Biochemist: The target is a DUF3572 family protein from Alphaproteobacteria, possibly just one domain of it: MPLRSKPDSPNPQVLALAALGWVLESQDRADRYLELTGMDPDTLRAGLGDPAVLVSAIEFLTNHEPDLIRAAEALAVTPEELVAAKDALTP

The starting binder is a nanobody: QVQLVESGGGLVQAEGSLRLSCLVSGDTDDVLILGWYRQAPGKQREFVARIILDEFLEYADSVRGRFTISKDNSKKTLYLQMGSLQPEDTAVYYCRLRSSGDYWGQGTQVTVSS

Predicted structure:
């Protein structure tokens, strides 16, 4: 029997940016995320290269499991892969 | 107070190309998402390509490498260049702008024949 190939995990930075995009798609999630982090859209834009900003987007999801699960489904990854991306971006 | 008008859809053979346009009018302060979504018959609307915070481009896996999103600020137009089209790309394509409000265009039909 041939071995099944497993899909490679996305680059952690790319996955975190995709997760941020998912957070921003909903007005309710976006408003709450910006309020909790204290950022406005310009500050968030300037910080897209900052691992701390990227981690904050995944932390927003891990603080509400239904959103973590929905985001993972939308991004075609597992919730564990999102958590791993957060860990990889944390110094 | 934002209007989005799509154009450029149509019937095309498989492996063909189309370019969709979305004319954006009105005030566009603090844009979070500007992008393209599509809905095939009997399916939920799905993300295709978007520009996040005017900086980061994201593509759905199903279109990566085949579709290119871009914008021309002087023309206030968002584009979706679609290449290597397949029958599975058949859908109504919608332009979307997310800011303090959530605005959608009327949609433009893309039909890819085999």
């Amino acid at each position: 029997m041939p071995l099944r190939s497993k899909p490679d995990s996305p680059n952690p930075q790319v996955l975190a940016l995709a997760a941020l995009g998912w957070v921003l798609e909903s007005q309710d999630r976006a408003d709450r995320y910006l309020e909790l982090t204290g950022m406005d859209p310009d500050t968030l834009r300037a910080g897209l290269g900052d691992p701390a900003v990227l981690v904050s987007a995944i932390e927003f999801l891990t603080n509400h499991e239904p959103d973590l699960i929905r985001a993972a489904e939308a991004l075609a990854v597992t919730p564990e892969e999102l958590v791993a991306a957060k860990d990889a971006l944390t110094p | 107070q934002v209007q989005l008008v799509e154009s450029g859809g149509g019937l095309v053979q498989a492996e063909g190309s189309l370019r969709l346009s979305c004319l954006v009018s009105g005030d566009t302060d603090d844009v979070l998402i500007l992008g393209w979504y599509r809905q095939a018959p009997g399916k939920q609307r799905e993300f295709v390509a978007r520009i996040i915070l005017d900086e980061f481009l994201e593509y759905a896996d199903s279109v990566r490498g085949r579709f290119t999103i871009s914008k021309d600020n002087s023309k206030k137009t968002l584009y979706l260049q679609m290449g290597s089209l397949q029958p599975e790309d058949t859908a109504v394509y919608y332009c979307r702008l997310r800011s303090s409000g959530d605005y959608w265009g009327q949609g433009t039909q893309v039909t890819v024949s085999s």

With each chain numbered sequentially, how does it sit?

Structural biologist: The structures and binding changes here are all predictions, not observations. The nanobody covers a mostly helical site. Its Leu53, in CDR2, lies against target Leu24, Leu44, Arg45 and Leu48, with Phe56 nearby on target Leu17. Target Glu25 forms salt bridges with binder Arg50 and Arg96 and a hydrogen bond with framework Tyr37. CDR1 touches target Leu24 and Pro41, while CDR3 reaches Gln27.

Biochemist: What do D30G and I52V do in the first round?

Structural biologist: The pair is predicted to bind better and becomes the working design. In CDR1, Asp30 rested on target Pro41, close to the like-charged Asp42. Glycine only grazes the proline but removes that charge, plausibly easing repulsion. In CDR2, the smaller Val52 keeps isoleucine's contact with target Gly21. Binder Arg50 stops packing against Glu25 but retains the salt bridge. Neither substitution can be credited alone.

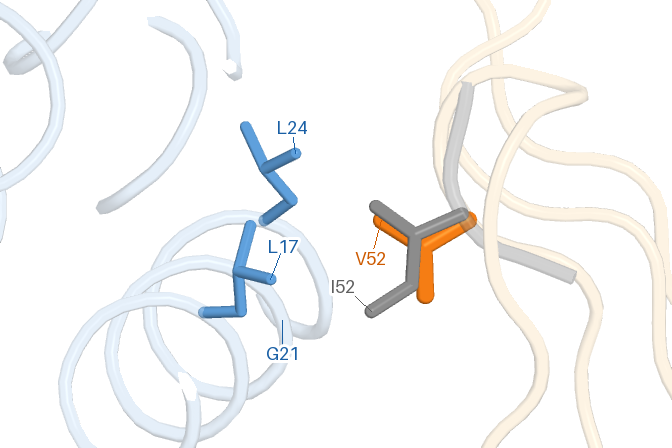
I52V beside target Leu17, Gly21 and Leu24, with the old side chain gray, the new one orange and target residues blue. These views use one predicted model apiece and draw its polar contacts as dashes; a bond that most other predictions lack is treated as absent in the text.

Biochemist: What about F56E with R98L?

Structural biologist: The calculation strongly disfavors them and finds no reliable binding pose. Phe56 lay against target Leu17 and Leu48, an unwelcoming place for a carboxylate. Arg98, in CDR3, touched target Gln27 and hydrogen-bonded to the Leu24 backbone, which a leucine side chain cannot do. Either could be responsible.

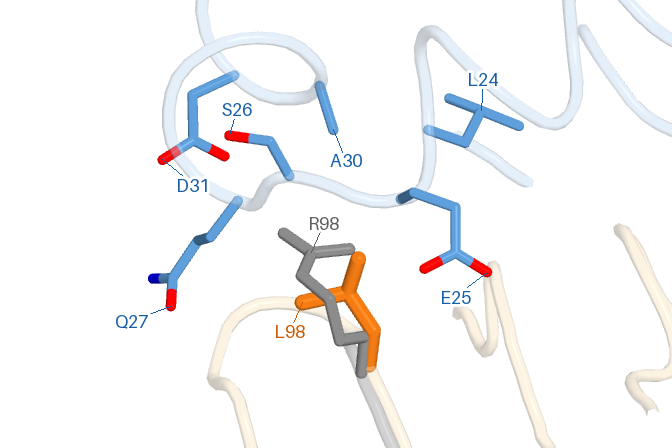
R98L near target Leu24, Glu25 and Gln27.

Biochemist: And R50G with F56V?

Structural biologist: That variant is predicted to bind far worse, and its placement is uncertain. Glycine cannot replace Arg50's salt bridge to target Glu25, and valine offers the target leucines much less surface than phenylalanine. CDR2 probably loses both polar and hydrophobic support.

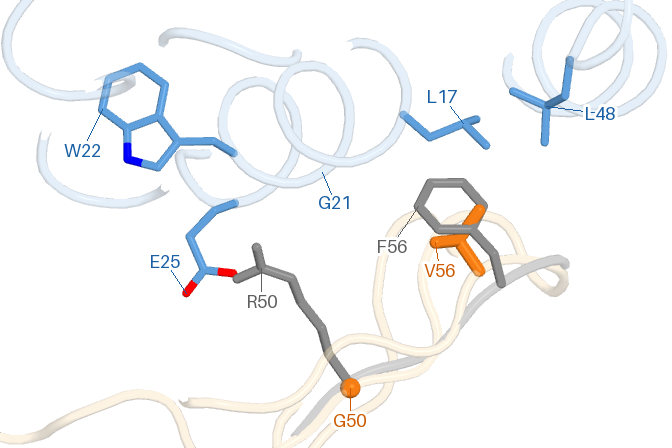
R50G and F56V, laid onto the earlier pose, with target Leu17, Glu25 and Leu48.

Biochemist: How do R50V and E55L fare?

Structural biologist: They underperform badly in silico, with no dependable pose. Valine also gives up the salt bridge to target Glu25. Glu55, in CDR2, lay against target Arg45 and Leu48; leucine might suit the latter but offers the arginine no opposite charge. Losing Arg50 is a shared suspect with the previous round.

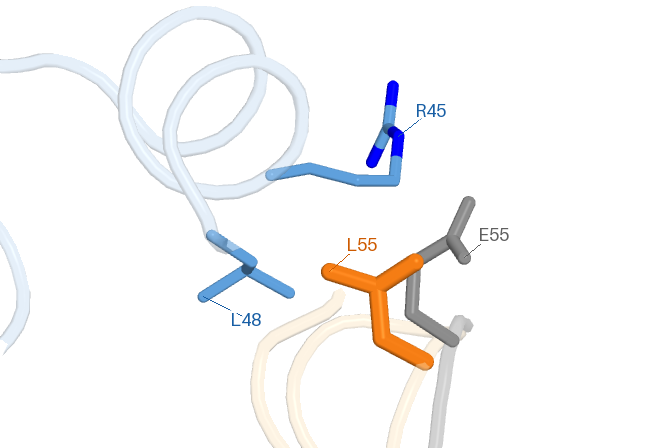
E55L, laid onto the earlier pose, beside target Arg45 and Leu48.

Biochemist: What happens with I33L and F56M?

Structural biologist: They are expected to reduce affinity sharply. In CDR1, Leu33 keeps isoleucine's contact with target Leu24 and adds Glu25, while Met56 still meets Leu17 and Leu48. Those contacts don't explain the drop, though a flexible methionine may fit less snugly than a flat ring.

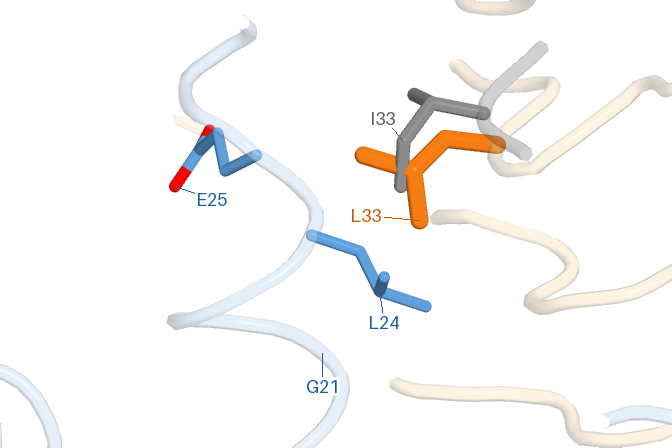
I33L with target Gly21, Leu24 and Glu25.

Biochemist: In CDR3, what about R96N and D102Y?

Structural biologist: These are heavily disfavored by the calculation. Arg96 held target Glu25 through a salt bridge and a hydrogen bond to its backbone, whereas the short, neutral asparagine makes no lasting contact. Tyr102 rests on target Gln27, which aspartate only brushed, but binder Arg98 loses its hold on Leu24 and Gln27. The added packing apparently cannot offset those losses.

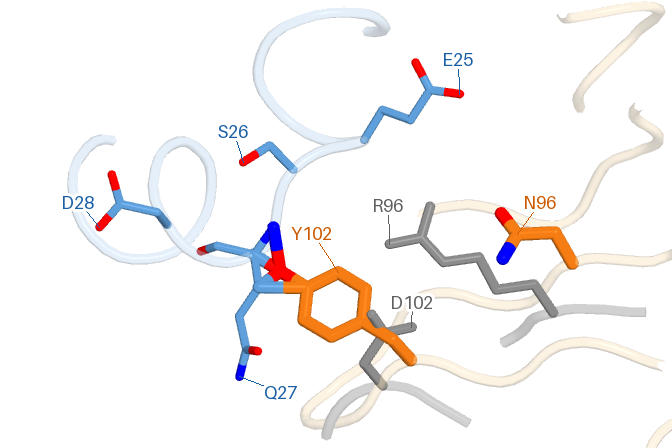
R96N and D102Y near target Glu25, Ser26, Gln27 and Asp28.

Biochemist: And L53W with D54R in CDR2?

Structural biologist: They are predicted to bind much worse, and no convincing pose emerges. Leu53 nestled among target Leu24, Leu44, Arg45 and Leu48, where tryptophan may be too bulky. Asp54 only skimmed target Arg45, but an arginine there could bring two positive charges together.

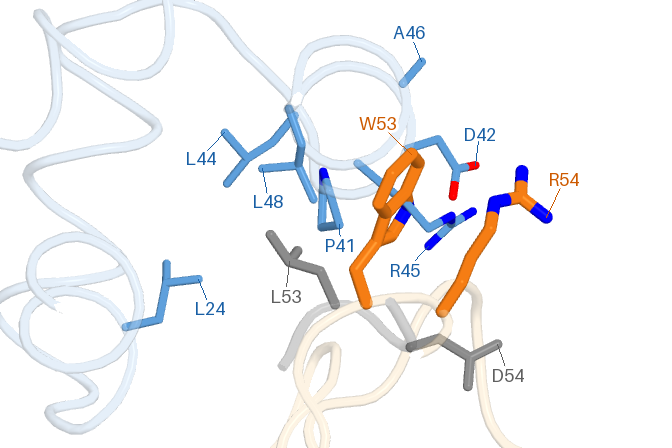
L53W and D54R, laid onto the earlier pose, with target Leu24, Leu44, Arg45 and Leu48.

Biochemist: What does I33L do when paired with E55S?

Structural biologist: This combination outperforms the working design in silico and replaces it. Leu33 again reaches both target Leu24 and Glu25. Ser55 has only a glancing contact with Arg45 and Leu48, where glutamate packed, and binder Arg98 loses its hydrogen bond to the Leu24 backbone. Leucine's wider contact may outweigh those losses, though its effect isn't isolated. Since Leu33 is tolerated here, Met56 looks the likelier cause of the earlier drop.

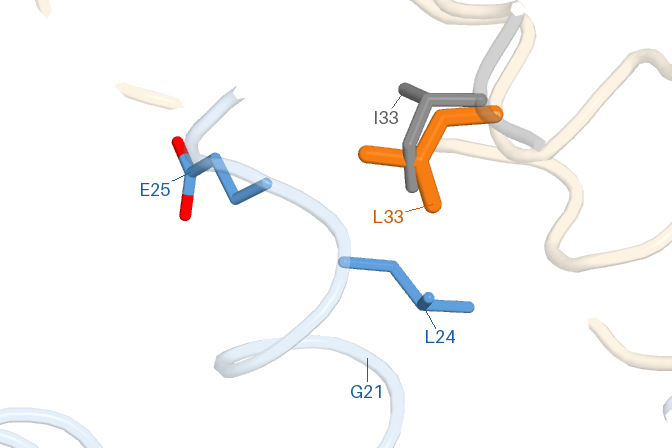
I33L against target Gly21, Leu24 and Glu25.

Biochemist: From there, how do L53N and R98W do?

Structural biologist: They are expected to reduce affinity greatly, leaving the pose unresolved. Asparagine puts a polar amide into the largely hydrophobic patch that Leu53 filled. In this working design, Arg98 packs against target Gln27, hydrogen-bonds to its backbone and forms a salt bridge with target Asp31. Tryptophan lacks the charge to keep that bridge.

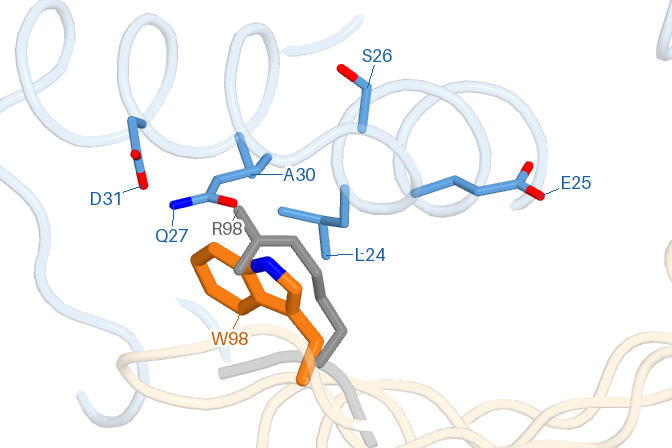
R98W, laid onto the earlier pose, near target Leu24, Gln27 and Asp31.

Biochemist: And L53Q with S100H?

Structural biologist: Those underperform by a wide margin in silico, again without a trustworthy pose. Glutamine is longer than asparagine but still polar among the target leucines. Ser100, in CDR3, scarcely met target Gln27, so I suspect the loss of Leu53 more, although histidine's bulk could contribute.

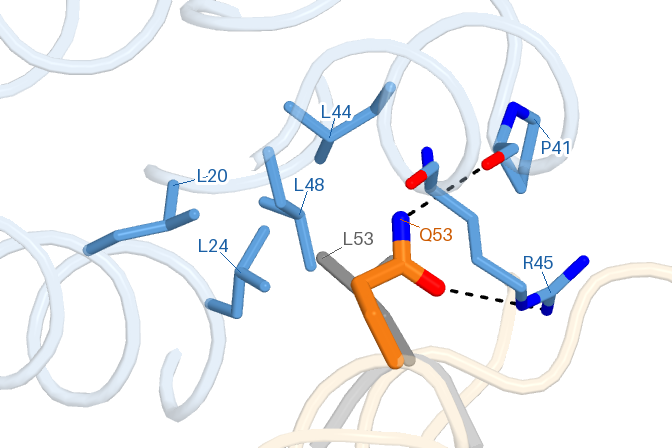
L53Q among target Leu20, Leu24, Leu44, Arg45 and Leu48.

Biochemist: What comes of S55E and E58D?

Structural biologist: They are favored by the calculation, and both enter the working design. The restored Glu55 packs against target Leu48. Further along CDR2, Glu58 only brushed target Leu17, Ala18 and Gly21, while the shorter aspartate settles on Ala18. Binder Phe56 trades Leu48 for Val14 and Ala18, and binder Val31 gains a backbone hydrogen bond to target Arg45. The gain may come from this reseating rather than from either side chain alone.

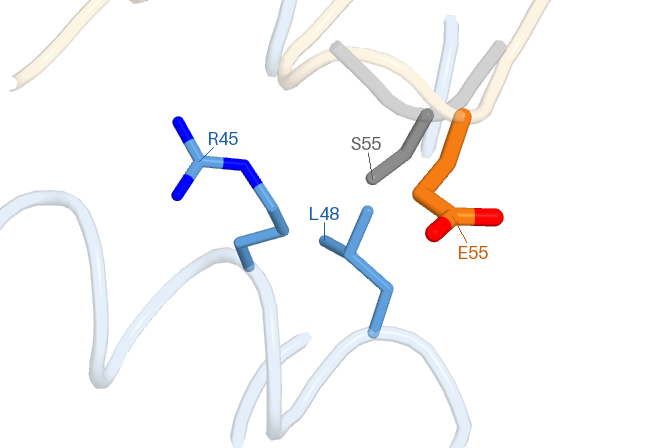
S55E beside target Arg45 and Leu48.

Biochemist: What about L32E with R96K?

Structural biologist: That pair is predicted to bind worse. In CDR1, Leu32 touched target Leu24 and Pro41, but glutamate keeps only the proline. Lys96 preserves the hydrogen bond to the target Glu25 backbone yet loses the salt bridge, suggesting that positive charge needs the right geometry too. Binder Arg98 gains packing on Glu25, apparently too little to compensate.

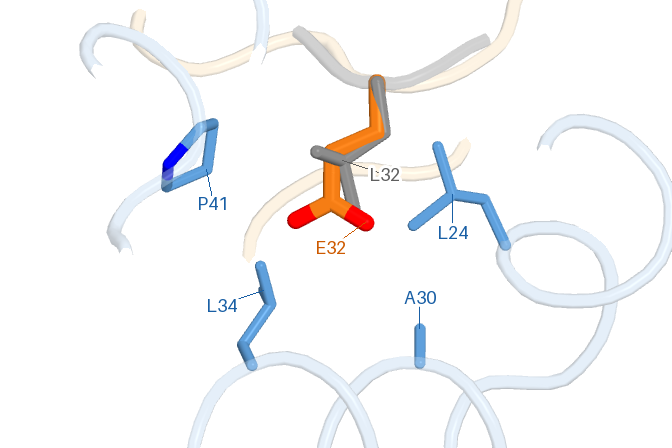
L32E with target Leu24, Ala30, Leu34 and Pro41.

Biochemist: And L32F with F56Y?

Structural biologist: The calculation disfavors them severely and cannot place the nanobody with confidence. Phenylalanine may crowd Leu32's spot against target Leu24 and Pro41. Tyrosine adds a hydroxyl to a ring that lay on nonpolar Val14, Leu17 and Ala18, possibly burying it without a partner.

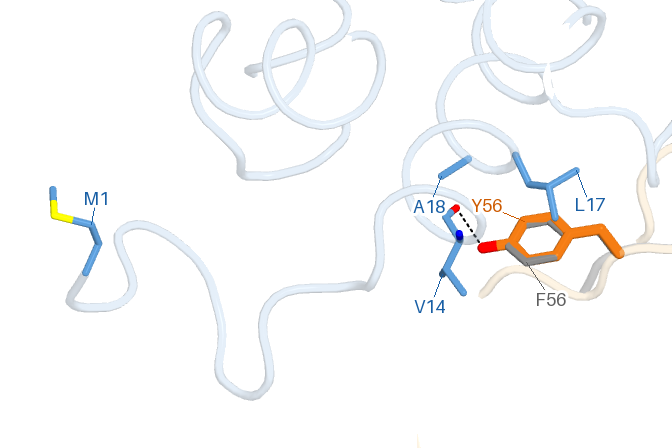
F56Y near target Met1, Val14, Leu17 and Ala18.

Biochemist: How do L33I and L53P turn out?

Structural biologist: They are predicted to bind far worse, with no credible pose. Returning to isoleucine may forfeit Leu33's contact with target Glu25, but earlier designs docked with it, so proline is the stronger suspect. Leu53 by now touches target Leu20 as well as its earlier partners, and its backbone hydrogen-bonds to Arg45. Proline is shorter, lacks a backbone NH and could distort the loop.

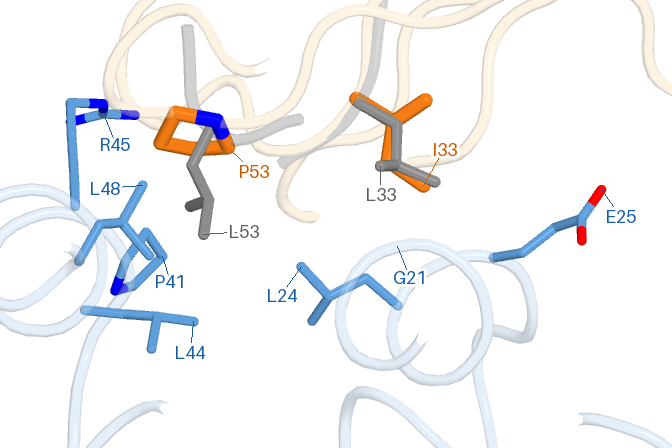
L33I and L53P, laid onto the earlier pose, with target Leu24, Glu25, Leu44, Arg45 and Leu48.

Biochemist: What about F56V together with R98L?

Structural biologist: A large reduction in affinity is expected. Val56 retains target Leu17 but misses Val14 and Ala18. Leu98 still touches Gln27 but loses arginine's hydrogen bond to the target Leu24 backbone. Binder Leu32 and Arg50 also slip off Leu24 and Gly21, respectively. Despite a new backbone hydrogen bond from binder Ser100 to Gln27, the interface seems to loosen.

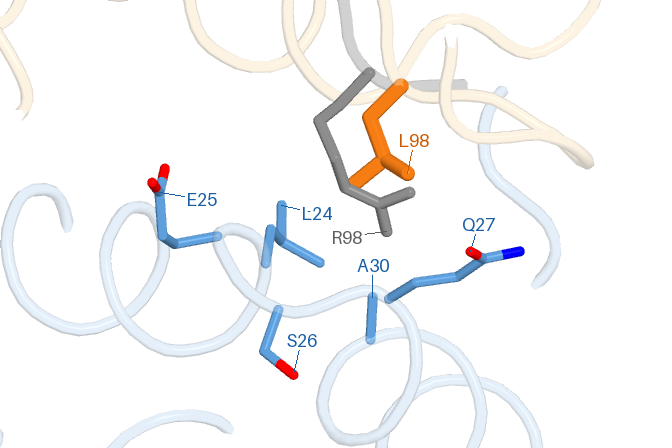
R98L beside target Leu24, Glu25, Ser26 and Gln27.

Biochemist: And L33Y with L57V?

Structural biologist: They underperform markedly in silico and yield no reliable pose. Tyrosine may be too large for Leu33's place against target Leu24 and Glu25. Leu57, in CDR2, had no persistent target contact, so any effect of valine would probably come through the loop's shape.

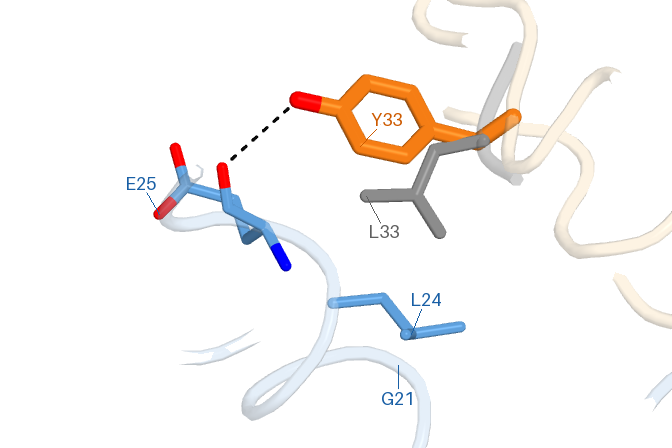
L33Y, laid out with target Gly21, Leu24 and Glu25.

Biochemist: Which design comes out best overall?

Structural biologist: The one carrying D30G, I33L, I52V and E58D, with Glu55 back as it began. It is predicted to bind far better than the start, with a confidently modelled interface.

Its sequence is: QVQLVESGGGLVQAEGSLRLSCLVSGDTDGVLLLGWYRQAPGKQREFVARIVLDEFLDYADSVRGRFTISKDNSKKTLYLQMGSLQPEDTAVYYCRLRSSGDYWGQGTQVTVSS

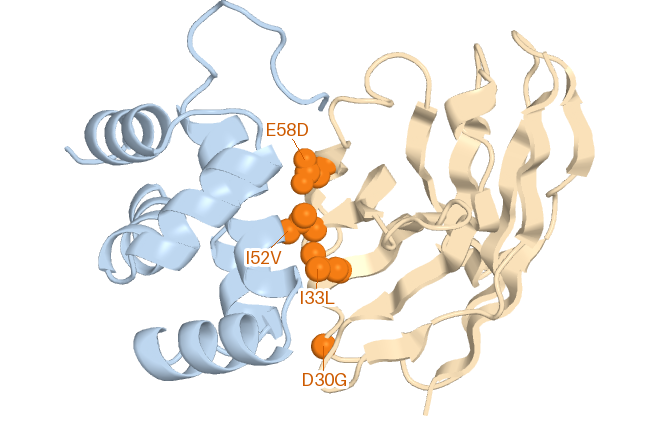
The whole final complex, with the target pale blue, the binder pale orange and side chains that differ from the start as orange spheres.

Biochemist: So what does this target want from a binder?

Structural biologist: Substitutions came in pairs, so individual preferences are inferences. The predictions favor closely fitted hydrophobic side chains: Leu53 among target Leu20, Leu24, Leu44, Arg45 and Leu48, Phe56 over Val14, Leu17 and Ala18, and Leu32 and Leu33 around Leu24. They also favor binder Arg50, Arg96 and Tyr37 surrounding target Glu25, with Arg98 reaching Gln27 and the Leu24 backbone.

Around that core, the favored changes are modest: no negative charge at binder position 30 near target Asp42, valine at 52 over Gly21, and aspartate at 58 on Ala18, alongside Glu55 on Leu48. The predictions argue against replacing the three arginines or Phe56, putting polar residues, tryptophan or proline at 53, introducing negative charge at 32, or crowding 32 and 33 with aromatic rings.